The target is a flavodoxin domain-containing protein from Corynebacterium, or possibly one domain of it: MSNTTPVQPIVVVANTRYGSTKDYATEFARRTGGRLIGGDGGASTQMTDELDSVLTQHPDAPVIVFTPNYAGTFGGANLMKTIARATPDRHMALAVIGMTLLDEVREKDPARAALDDVSDLVHRHYLPGRLLYSVMSRKHRAVMWTMTRMIKGKKNPSPNEIQMIESYGVDTDRVDYSELDALVEWLEAADGK

The starting design is a minibinder of 63 residues: MDDDRSFDEFARRMLSLARDYLQYERRNGDDDDAFDRFLRDNPDKADEVRALFAAFYALYFNA

Folding the sequences together gives this model.
Amino acid sequence: MSNTTPVQPIVVVANTRYGSTKDYATEFARRTGGRLIGGDGGASTQMTDELDSVLTQHPDAPVIVFTPNYAGTFGGANLMKTIARATPDRHMALAVIGMTLLDEVREKDPARAALDDVSDLVHRHYLPGRLLYSVMSRKHRAVMWTMTRMIKGKKNPSPNEIQMIESYGVDTDRVDYSELDALVEWLEAADGK
Amino acid sequence: MDDDRSFDEFARRMLSLARDYLQYERRNGDDDDAFDRFLRDNPDKADEVRALFAAFYALYFNA
Repeated sequence: MSNTTPVQPIVVVANTRYGSTKDYATEFARRTGGRLIGGDGGASTQMTDELDSVLTQHPDAPVIVFTPNYAGTFGGANLMKTIARATPDRHMALAVIGMTLLDEVREKDPARAALDDVSDLVHRHYLPGRLLYSVMSRKHRAVMWTMTRMIKGKKNPSPNEIQMIESYGVDTDRVDYSELDALVEWLEAADGK
Repeated sequence: MDDDRSFDEFARRMLSLARDYLQYERRNGDDDDAFDRFLRDNPDKADEVRALFAAFYALYFNA
């Protein structure tokens, strides 16, 4: 008889800016009994000694990396590639938090390109995030203002650019924990639970 | 955040571009195609604009 005891998933917070990535990862860990790593303000896009030790000690544990994608970095994707190259048979997912509308980001699947040669080893999941103007630095706010001015001078802005102009200056919190349901189901199916 | 120094360099470059565009806008009008015209009149800026907009879209749409 095979052992049916669930293996504790390893839940990694690779980075977070407005707390949405940490909030999703914490809720996912609570729902799945997962072991949360990162999210204390020391979250890293690189392998840490703690994470390396946990992965080495638990070779059969599923790994789920939660990441935003800020400023042209897929830092969580780089960490996910490191894990996937070292342990290609592990059940692995990358959960990407952002402001692109879910239908579009799922269709475009931008994390596929970011994962490069390991993309077929890693389940990809997209979650709506938050953008908080009220806590944004003055420099970051100035960048947002200048972008809206330049985009308004474009004859044919994209739908996402129009949305950005229309929501300029307004705190937008689109965090929705029900969007974790499919990721939990993926984990249960991947584990043979 | 891992990206703070990267963000400061991005912001400096973006605000420099914006200053050039706002000066152009003042001289040539703020029509709904003013930025399109700015790019046509300043083709030497095309690579910088492409890089900065790509970085901004990553910042905004993946925040």

The site centers on the target helix that carries Val143, Met147 and Met150. The binder's first and third helices cover this largely nonpolar face, while the binder's Asp8 and Glu25 form salt bridges with the target's Lys139 and Arg149. At one edge, the beginning of the binder's second helix hydrogen-bonds to the target loop from Gly153 to Lys155. At the other, its third helix reaches the loops around the target's Asn69 and Thr100.

All structures and binding effects here are computed, with a model scoring each interface, and none is measured. Each round mutates the best design so far and is compared with it.

The first round combines Met1Trp and Leu59Ile. The binder's terminal Met1 only grazes the target's Asn15 and Tyr70, while Leu59, in the third helix, rests against the target's His140. The pair is predicted to be tolerated, ranking about level, and the starting design stays. Trp1 remains at the fringe, Ile59 lies against the target's Tyr70 instead, and the binder's Tyr60 loses the target's Met164. Trading one nonpolar contact for another probably gains little.

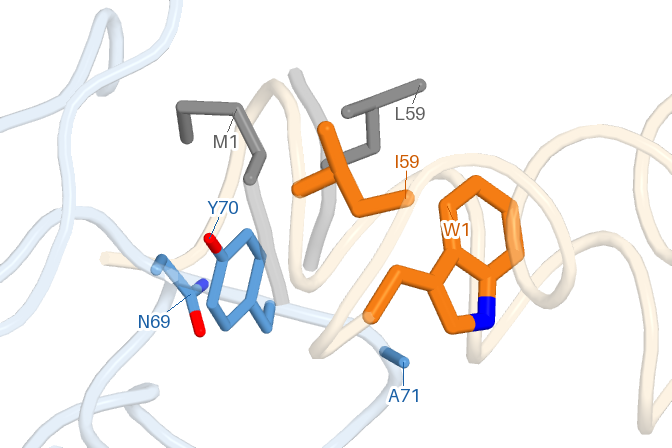
Met1Trp and Leu59Ile near target Asn69, Tyr70 and Ala71, with the old binder laid onto the new pose; in close-ups, old side chains are gray, new ones orange and target residues blue. Dashes in these pictures mark polar contacts in a single prediction; only those that persist from model to model count as bonds in the text.

Next come Leu15Trp and Asp33Gln. Leu15, in the first helix, contacts the target's Ala142, and the binder's loop residue Asp33 brushes the target's Gly153 and Lys155. The score is essentially unchanged, so neither mutation is kept. Trp15 extends to the target's Thr146, and Gln33 settles against Lys155. These positions appear to have room for larger side chains, though added contact need not bring a predicted benefit.

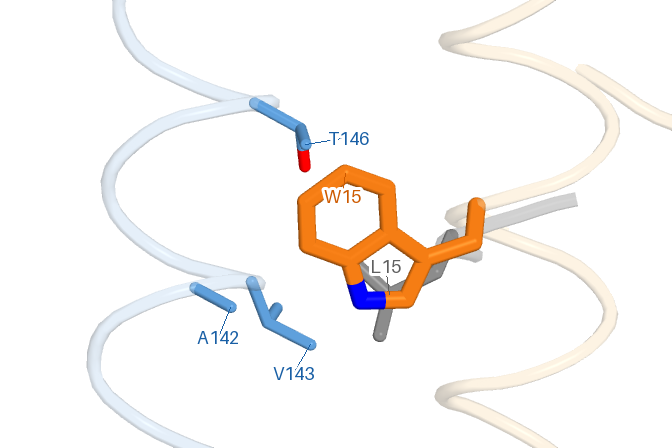
Leu15Trp beside target Ala142, Val143 and Thr146.

Round three pairs Asp36Leu with Ala55Ile. Asp36, in the second helix, lies along the target's Lys154 and hydrogen-bonds to the backbone of Gly153 and Lys155. Ala55, in the third helix, has only a glancing contact with the target's Ala71. This variant ranks far lower and is discarded. The model cannot place it reliably, so there are no new contacts to read. Leucine has no side-chain oxygen to accept a hydrogen bond, which is a plausible cause, but the round cannot separate the two mutations.

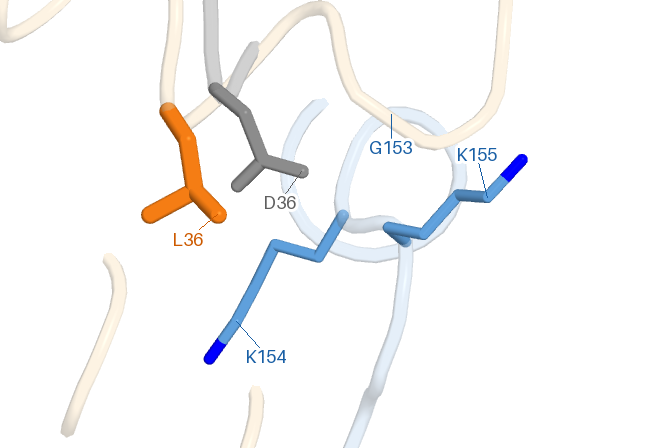
Asp36Leu near target Gly153, Lys154 and Lys155, with the variant laid onto the earlier design's pose.

Round four introduces Leu22Asp and Ala55Lys. Leu22, in the first helix, leans on the target's Trp145, and Ala55 again sits just within reach of the target's Ala71. The mutations are predicted to be tolerated, with no clear gain, and are not carried forward. Asp22 forms a salt bridge with the target's Arg149, while Lys55 finds no lasting partner. The new charge pair may offset the lost nonpolar contact.

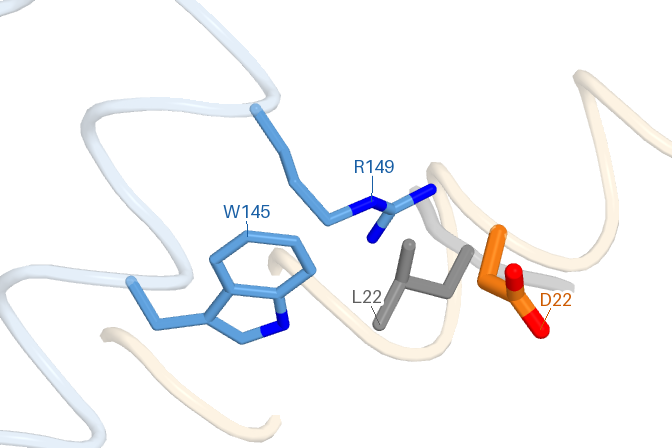
Leu22Asp with target Trp145 and Arg149.

Ala18Ser and Phe35Val follow. Ala18, in the first helix, faces the target's Thr146. Phe35, in the second, covers the target's Met150 and Gly153 and makes a backbone hydrogen bond to the latter. The variant is inferior by the score and is dropped. Ser18 adds a hydrogen bond to Thr146 and Val35 keeps the old partners, but the neighboring binder residue Asp36 loses its hold on the target loop. The smaller side chain at 35 may support that region less well, although Ser18 could also contribute.

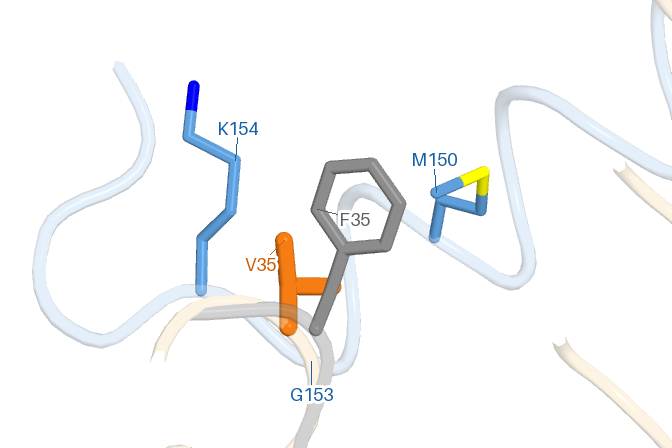
Phe35Val against target Met150, Gly153 and Lys154.

Round six makes a single mutation, Asp30Val, in the loop after the binder's first helix. Asp30 has no persistent contact with the target. The change is predicted to improve binding, and this becomes the best design so far. Val30 makes no persistent contact either, and the gain appears far away, where the binder's Leu59 meets the target's Tyr70. The contacts do not explain the result. Removing a charge from an aspartate-rich loop might alter its preferred shape, but that is conjecture.

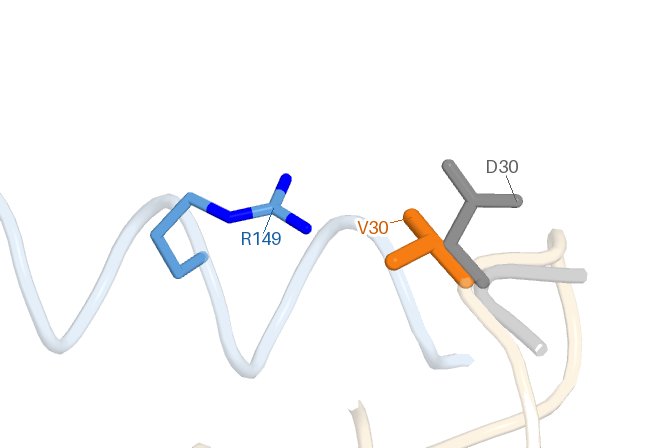
Asp30Val, shown with target Arg149.

With Val30 in place, round seven tests Phe35Leu. In this design, Phe35 contacts the target's Met150, Gly153 and Lys154. The mutation is predicted to be damaging, so phenylalanine stays. Leu35 reaches the same residues, yet the binder's Asp36 loses its backbone bond to Gly153 and its contact with Lys154. The binder's Leu17 also leaves Met150, and a few gains elsewhere do not compensate. Since both valine and leucine at 35 come with a loosened Asp36, the aromatic ring probably helps position its neighbor.

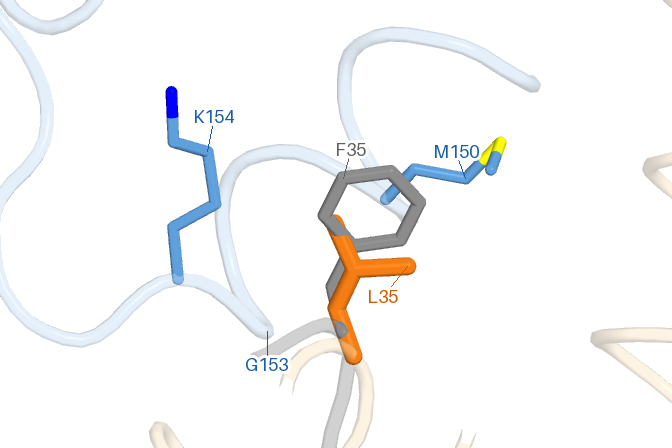
Phe35Leu against target Met150, Gly153 and Lys154.

Round eight turns to the binder's N-terminus with Asp2Leu. Asp2 has no regular partner on the target. The variant ranks lower and is set aside. Leu2 skims the target's Ala14, Ser44, Gly75 and Leu79. Meanwhile, the binder's Asp3 loses a hydrogen bond to the target's Asn15, and the binder's Phe7 and Phe61 lose contact with the target's Lys139 and Thr100, respectively. The nonpolar terminus may shift the pose without finding a good seat of its own.

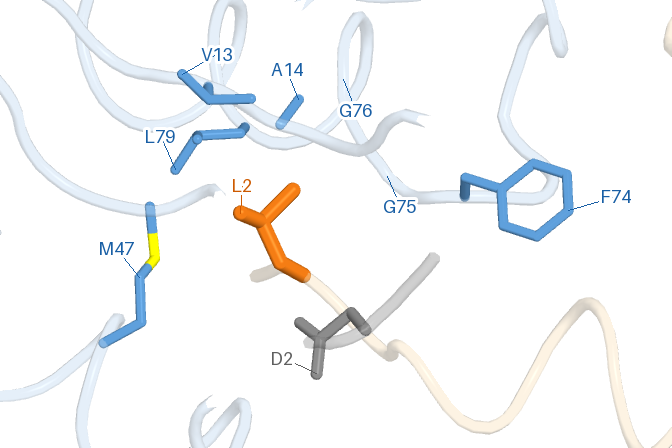
Asp2Leu near target Ala14, Gly75 and Leu79, with the old binder laid onto the new pose.

Phe56Tyr adds a hydroxyl to a ring in the third helix that nestles among the target's Val143, Met144, Met147 and Met164. It is predicted to impair binding and is not kept. Tyr56 retains the methionines but loses Val143, and the binder's Phe61 loses a backbone hydrogen bond to the target's Thr100. A polar group is costly to bury without a partner, and the longer side chain probably fits this nonpolar pocket less closely.

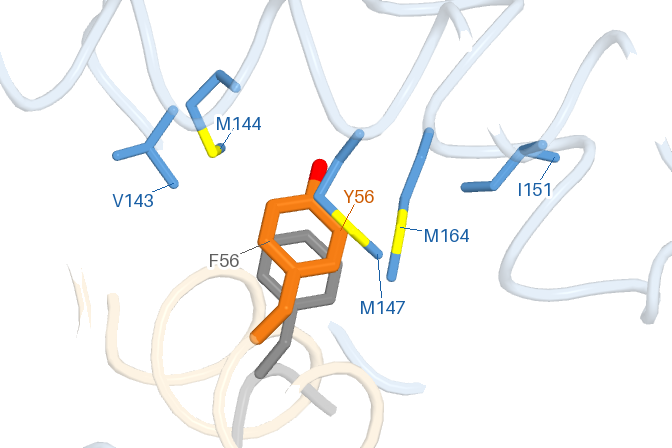
Phe56Tyr among target Val143, Met144, Met147 and Met164.

Round ten tries Asp36His alone, replacing the residue that grips the target loop from Gly153 to Lys155. The design is far inferior by the score, and Asp36 remains. His36 only skirts the loop, and its hydrogen bonds there are gone. The binder's Asp32 also loses its salt bridge with the target's Lys155, and some more distant hydrogen bonds disappear. Together with the Asp36Leu variant, this suggests that a short, negatively charged hydrogen-bond acceptor is particularly suited to this lysine-bearing loop.

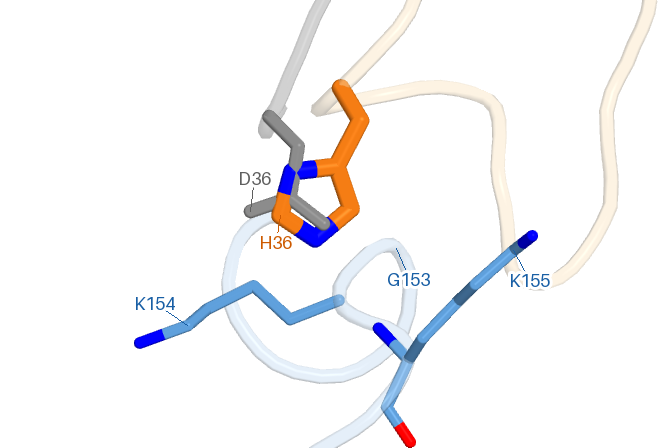
Asp36His beside target Gly153, Lys154 and Lys155.

Round eleven combines Leu22Phe and Phe56Leu. Leu22 touches the target's Trp145, and Phe56 fills the pocket between the target's Val143 and nearby methionines. The pair ranks lower and is left behind. Phe22 spreads onto the target's Thr146 and Arg149, but Leu56 no longer reaches Val143 or Met144, and the binder's Phe61 loses its hydrogen bonds to the target's Thr100. Neither mutation is isolated here. Still, both replacements at 56 give up Val143, which fits a preference for phenylalanine's shape.

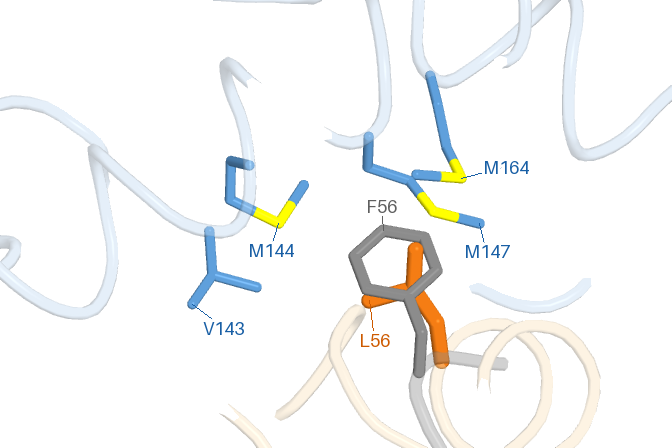
Phe56Leu with target Val143, Met144, Met147 and Met164.

Next is Glu25Phe, at the first-helix position that forms a salt bridge with the target's Arg149. It is predicted to be severely damaging and is discarded. No dependable binding arrangement emerges from the model. Although an aromatic ring can stack against arginine, it cannot supply glutamate's negative charge, so the lost salt bridge is the likely cause.

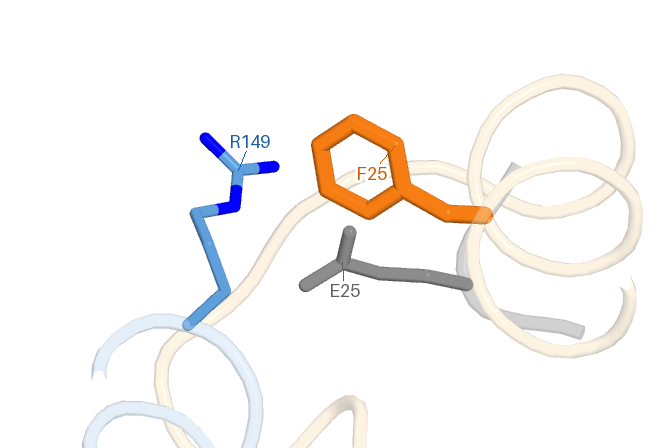
Glu25Phe near target Arg149.

Round thirteen changes adjacent residues of the third helix, with Leu59Asp and Tyr60Leu. Leu59 now touches the target's Tyr70, Ala71 and His140. Tyr60 lies against the target's Leu131, Met144 and Met164 and hydrogen-bonds to Ser167. The pair is predicted to be advantageous, and both mutations join Val30 in the best design so far.

This end of the binder rearranges. Asp59 forms a salt bridge and a backbone hydrogen bond with the target's Arg17, hydrogen-bonds to Asn69 and contacts Phe74. Leu60 moves onto the target's His140 and Val143, with a backbone hydrogen bond to His140. The binder's Phe61 takes over the target's Leu131 while giving up its hydrogen bonds to Thr100. The likely benefit is a better match of chemistry, with aspartate facing polar loops and leucine facing the helix, though the credit belongs to the pair.

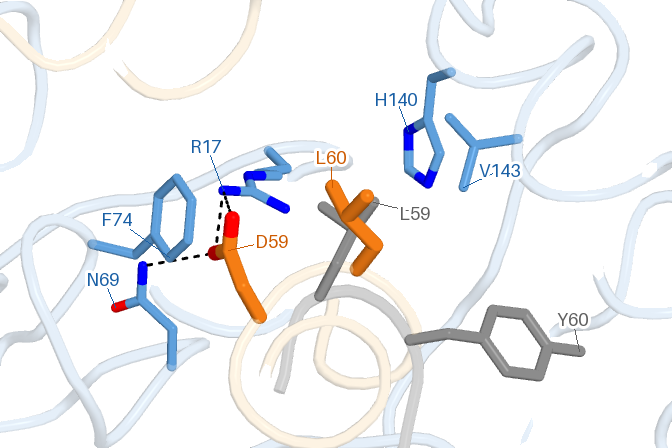
Leu59Asp and Tyr60Leu with target Arg17, Asn69, Phe74, His140 and Val143, with the old binder laid onto the new pose.

Round fourteen brings Asp3Ile and Phe53Leu. Asp3, at the start of the first helix, now just brushes the target's Asn15 and Thr73, while Phe53, in the third helix, spans the target's Met147 and Met150. Predicted binding is greatly impaired, and neither mutation is kept. Ile3 gains contact with the target's Asn15 and Tyr70, but Leu53 no longer reaches Met150, and the binder's Leu22 loses the target's Arg149. Poorer coverage of the central methionines is a reasonable explanation, though Ile3 may share the blame.

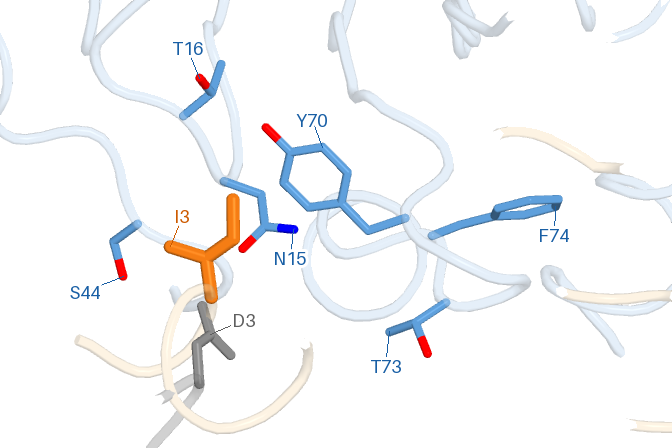
Asp3Ile near target Asn15, Tyr70 and Thr73.

Asp32Gly and Phe61Trp come next. The binder's loop residue Asp32 holds the target's Lys155 by a salt bridge and a backbone hydrogen bond. Phe61, ending the third helix, sits among the target's Met99, Thr100, Leu131, Met144, Gln163 and Met164, with a backbone bond to Met99. The variant ranks about the same and is not adopted. Gly32 keeps only faint contact with the target loop, whereas Trp61 preserves the old partners and adds a hydrogen bond to the target's Asn160. A loss and a gain may cancel, or both may be small.

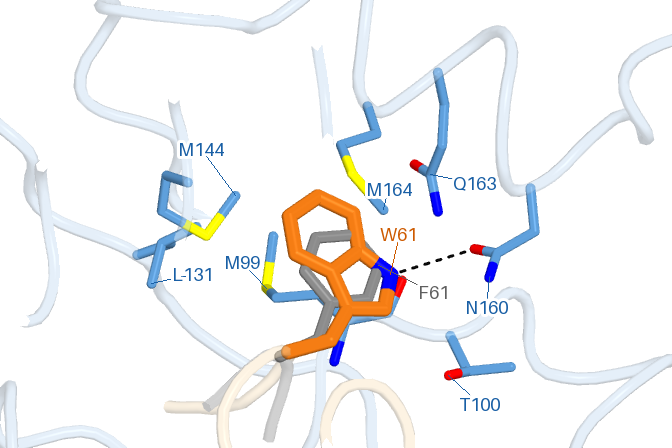
Phe61Trp among target Met99, Thr100, Leu131, Met144, Asn160, Gln163 and Met164.

Round sixteen removes a hydroxyl with Tyr57Phe. Tyr57, in the third helix, rests on the target's Met147 and Met164. The result is inferior by the score, so tyrosine stays. Phe57 touches more of the target, adding Ile151, Asn160 and Glu161, and the binder's Asp4 gains a salt bridge with the target's Arg17. However, the binder's Met14 loses the target's Val143, and Phe61 loses its backbone bond to Met99. The ring may settle differently and displace other anchors, but the contacts give no clear answer.

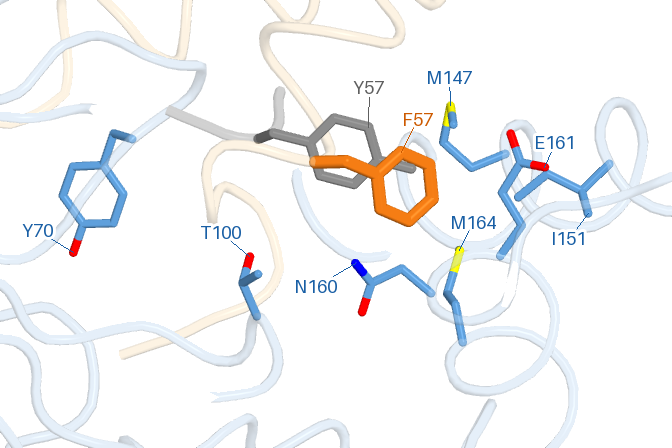
Tyr57Phe with target Met147, Ile151, Asn160, Glu161 and Met164.

Round seventeen tests Asp59Trp, replacing the residue that engages the target's Arg17, Asn69 and Phe74. The variant ranks far lower and is dropped. Trp59 lies against the target's Tyr70 and makes none of the polar bonds. The binder's Leu60 shifts from the target's His140 and Val143 to Met144, and the binder's Met14 also loses Val143. This supports the inference that Asp59 anchors the rearranged helix end, although tryptophan's bulk may do harm of its own.

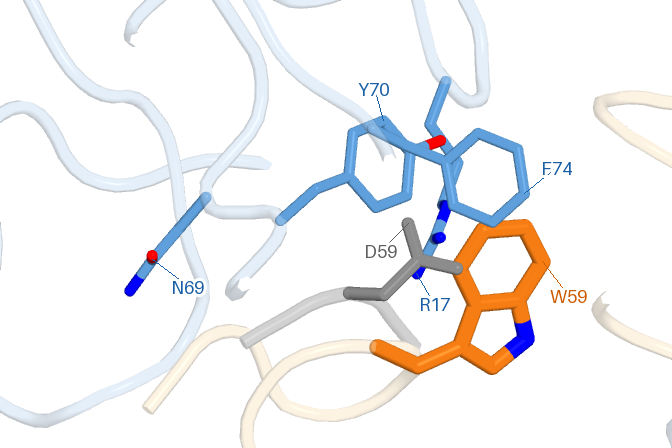
Asp59Trp near target Arg17, Asn69, Tyr70 and Phe74.

The best design overall is the one from round thirteen, carrying Asp30Val, Leu59Asp and Tyr60Leu. It ranks far higher than the start, and its interface is predicted with confidence.

Its sequence is: MDDDRSFDEFARRMLSLARDYLQYERRNGVDDDAFDRFLRDNPDKADEVRALFAAFYADLFNA

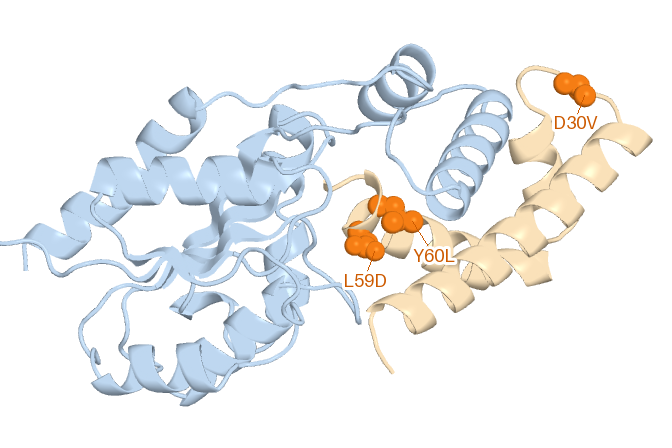
The whole final complex, with the target pale blue, the binder pale orange and the side chains that differ from the start as orange spheres.

For this target, the predictions favor a closely fitted nonpolar center with acidic anchors around it. The center needs aromatic binder residues: Phe56 in the pocket by the target's Val143 and Met144, Tyr57 over Met147 and Met164, Phe35 over Met150 and Gly153, and, less certainly, Phe53 across Met147 and Met150. Binder position 61 appears to accept either phenylalanine or tryptophan.

Around that center, the predictions favor the binder's Glu25 opposite the target's Arg149, its Asp36 against the Gly153 to Lys155 loop, and its Asp59, paired with Leu60, facing Arg17 and Asn69. Val30 is favored for reasons the contacts do not reveal, while binder positions 1, 15 and 33 look permissive. The changes to avoid are bulky or nonpolar replacements of the acidic anchors, smaller side chains in place of the central rings, a hydroxyl added at 56 or removed at 57, and leucine at position 2. Extra contact at one position is a poor guide when established contacts elsewhere give way.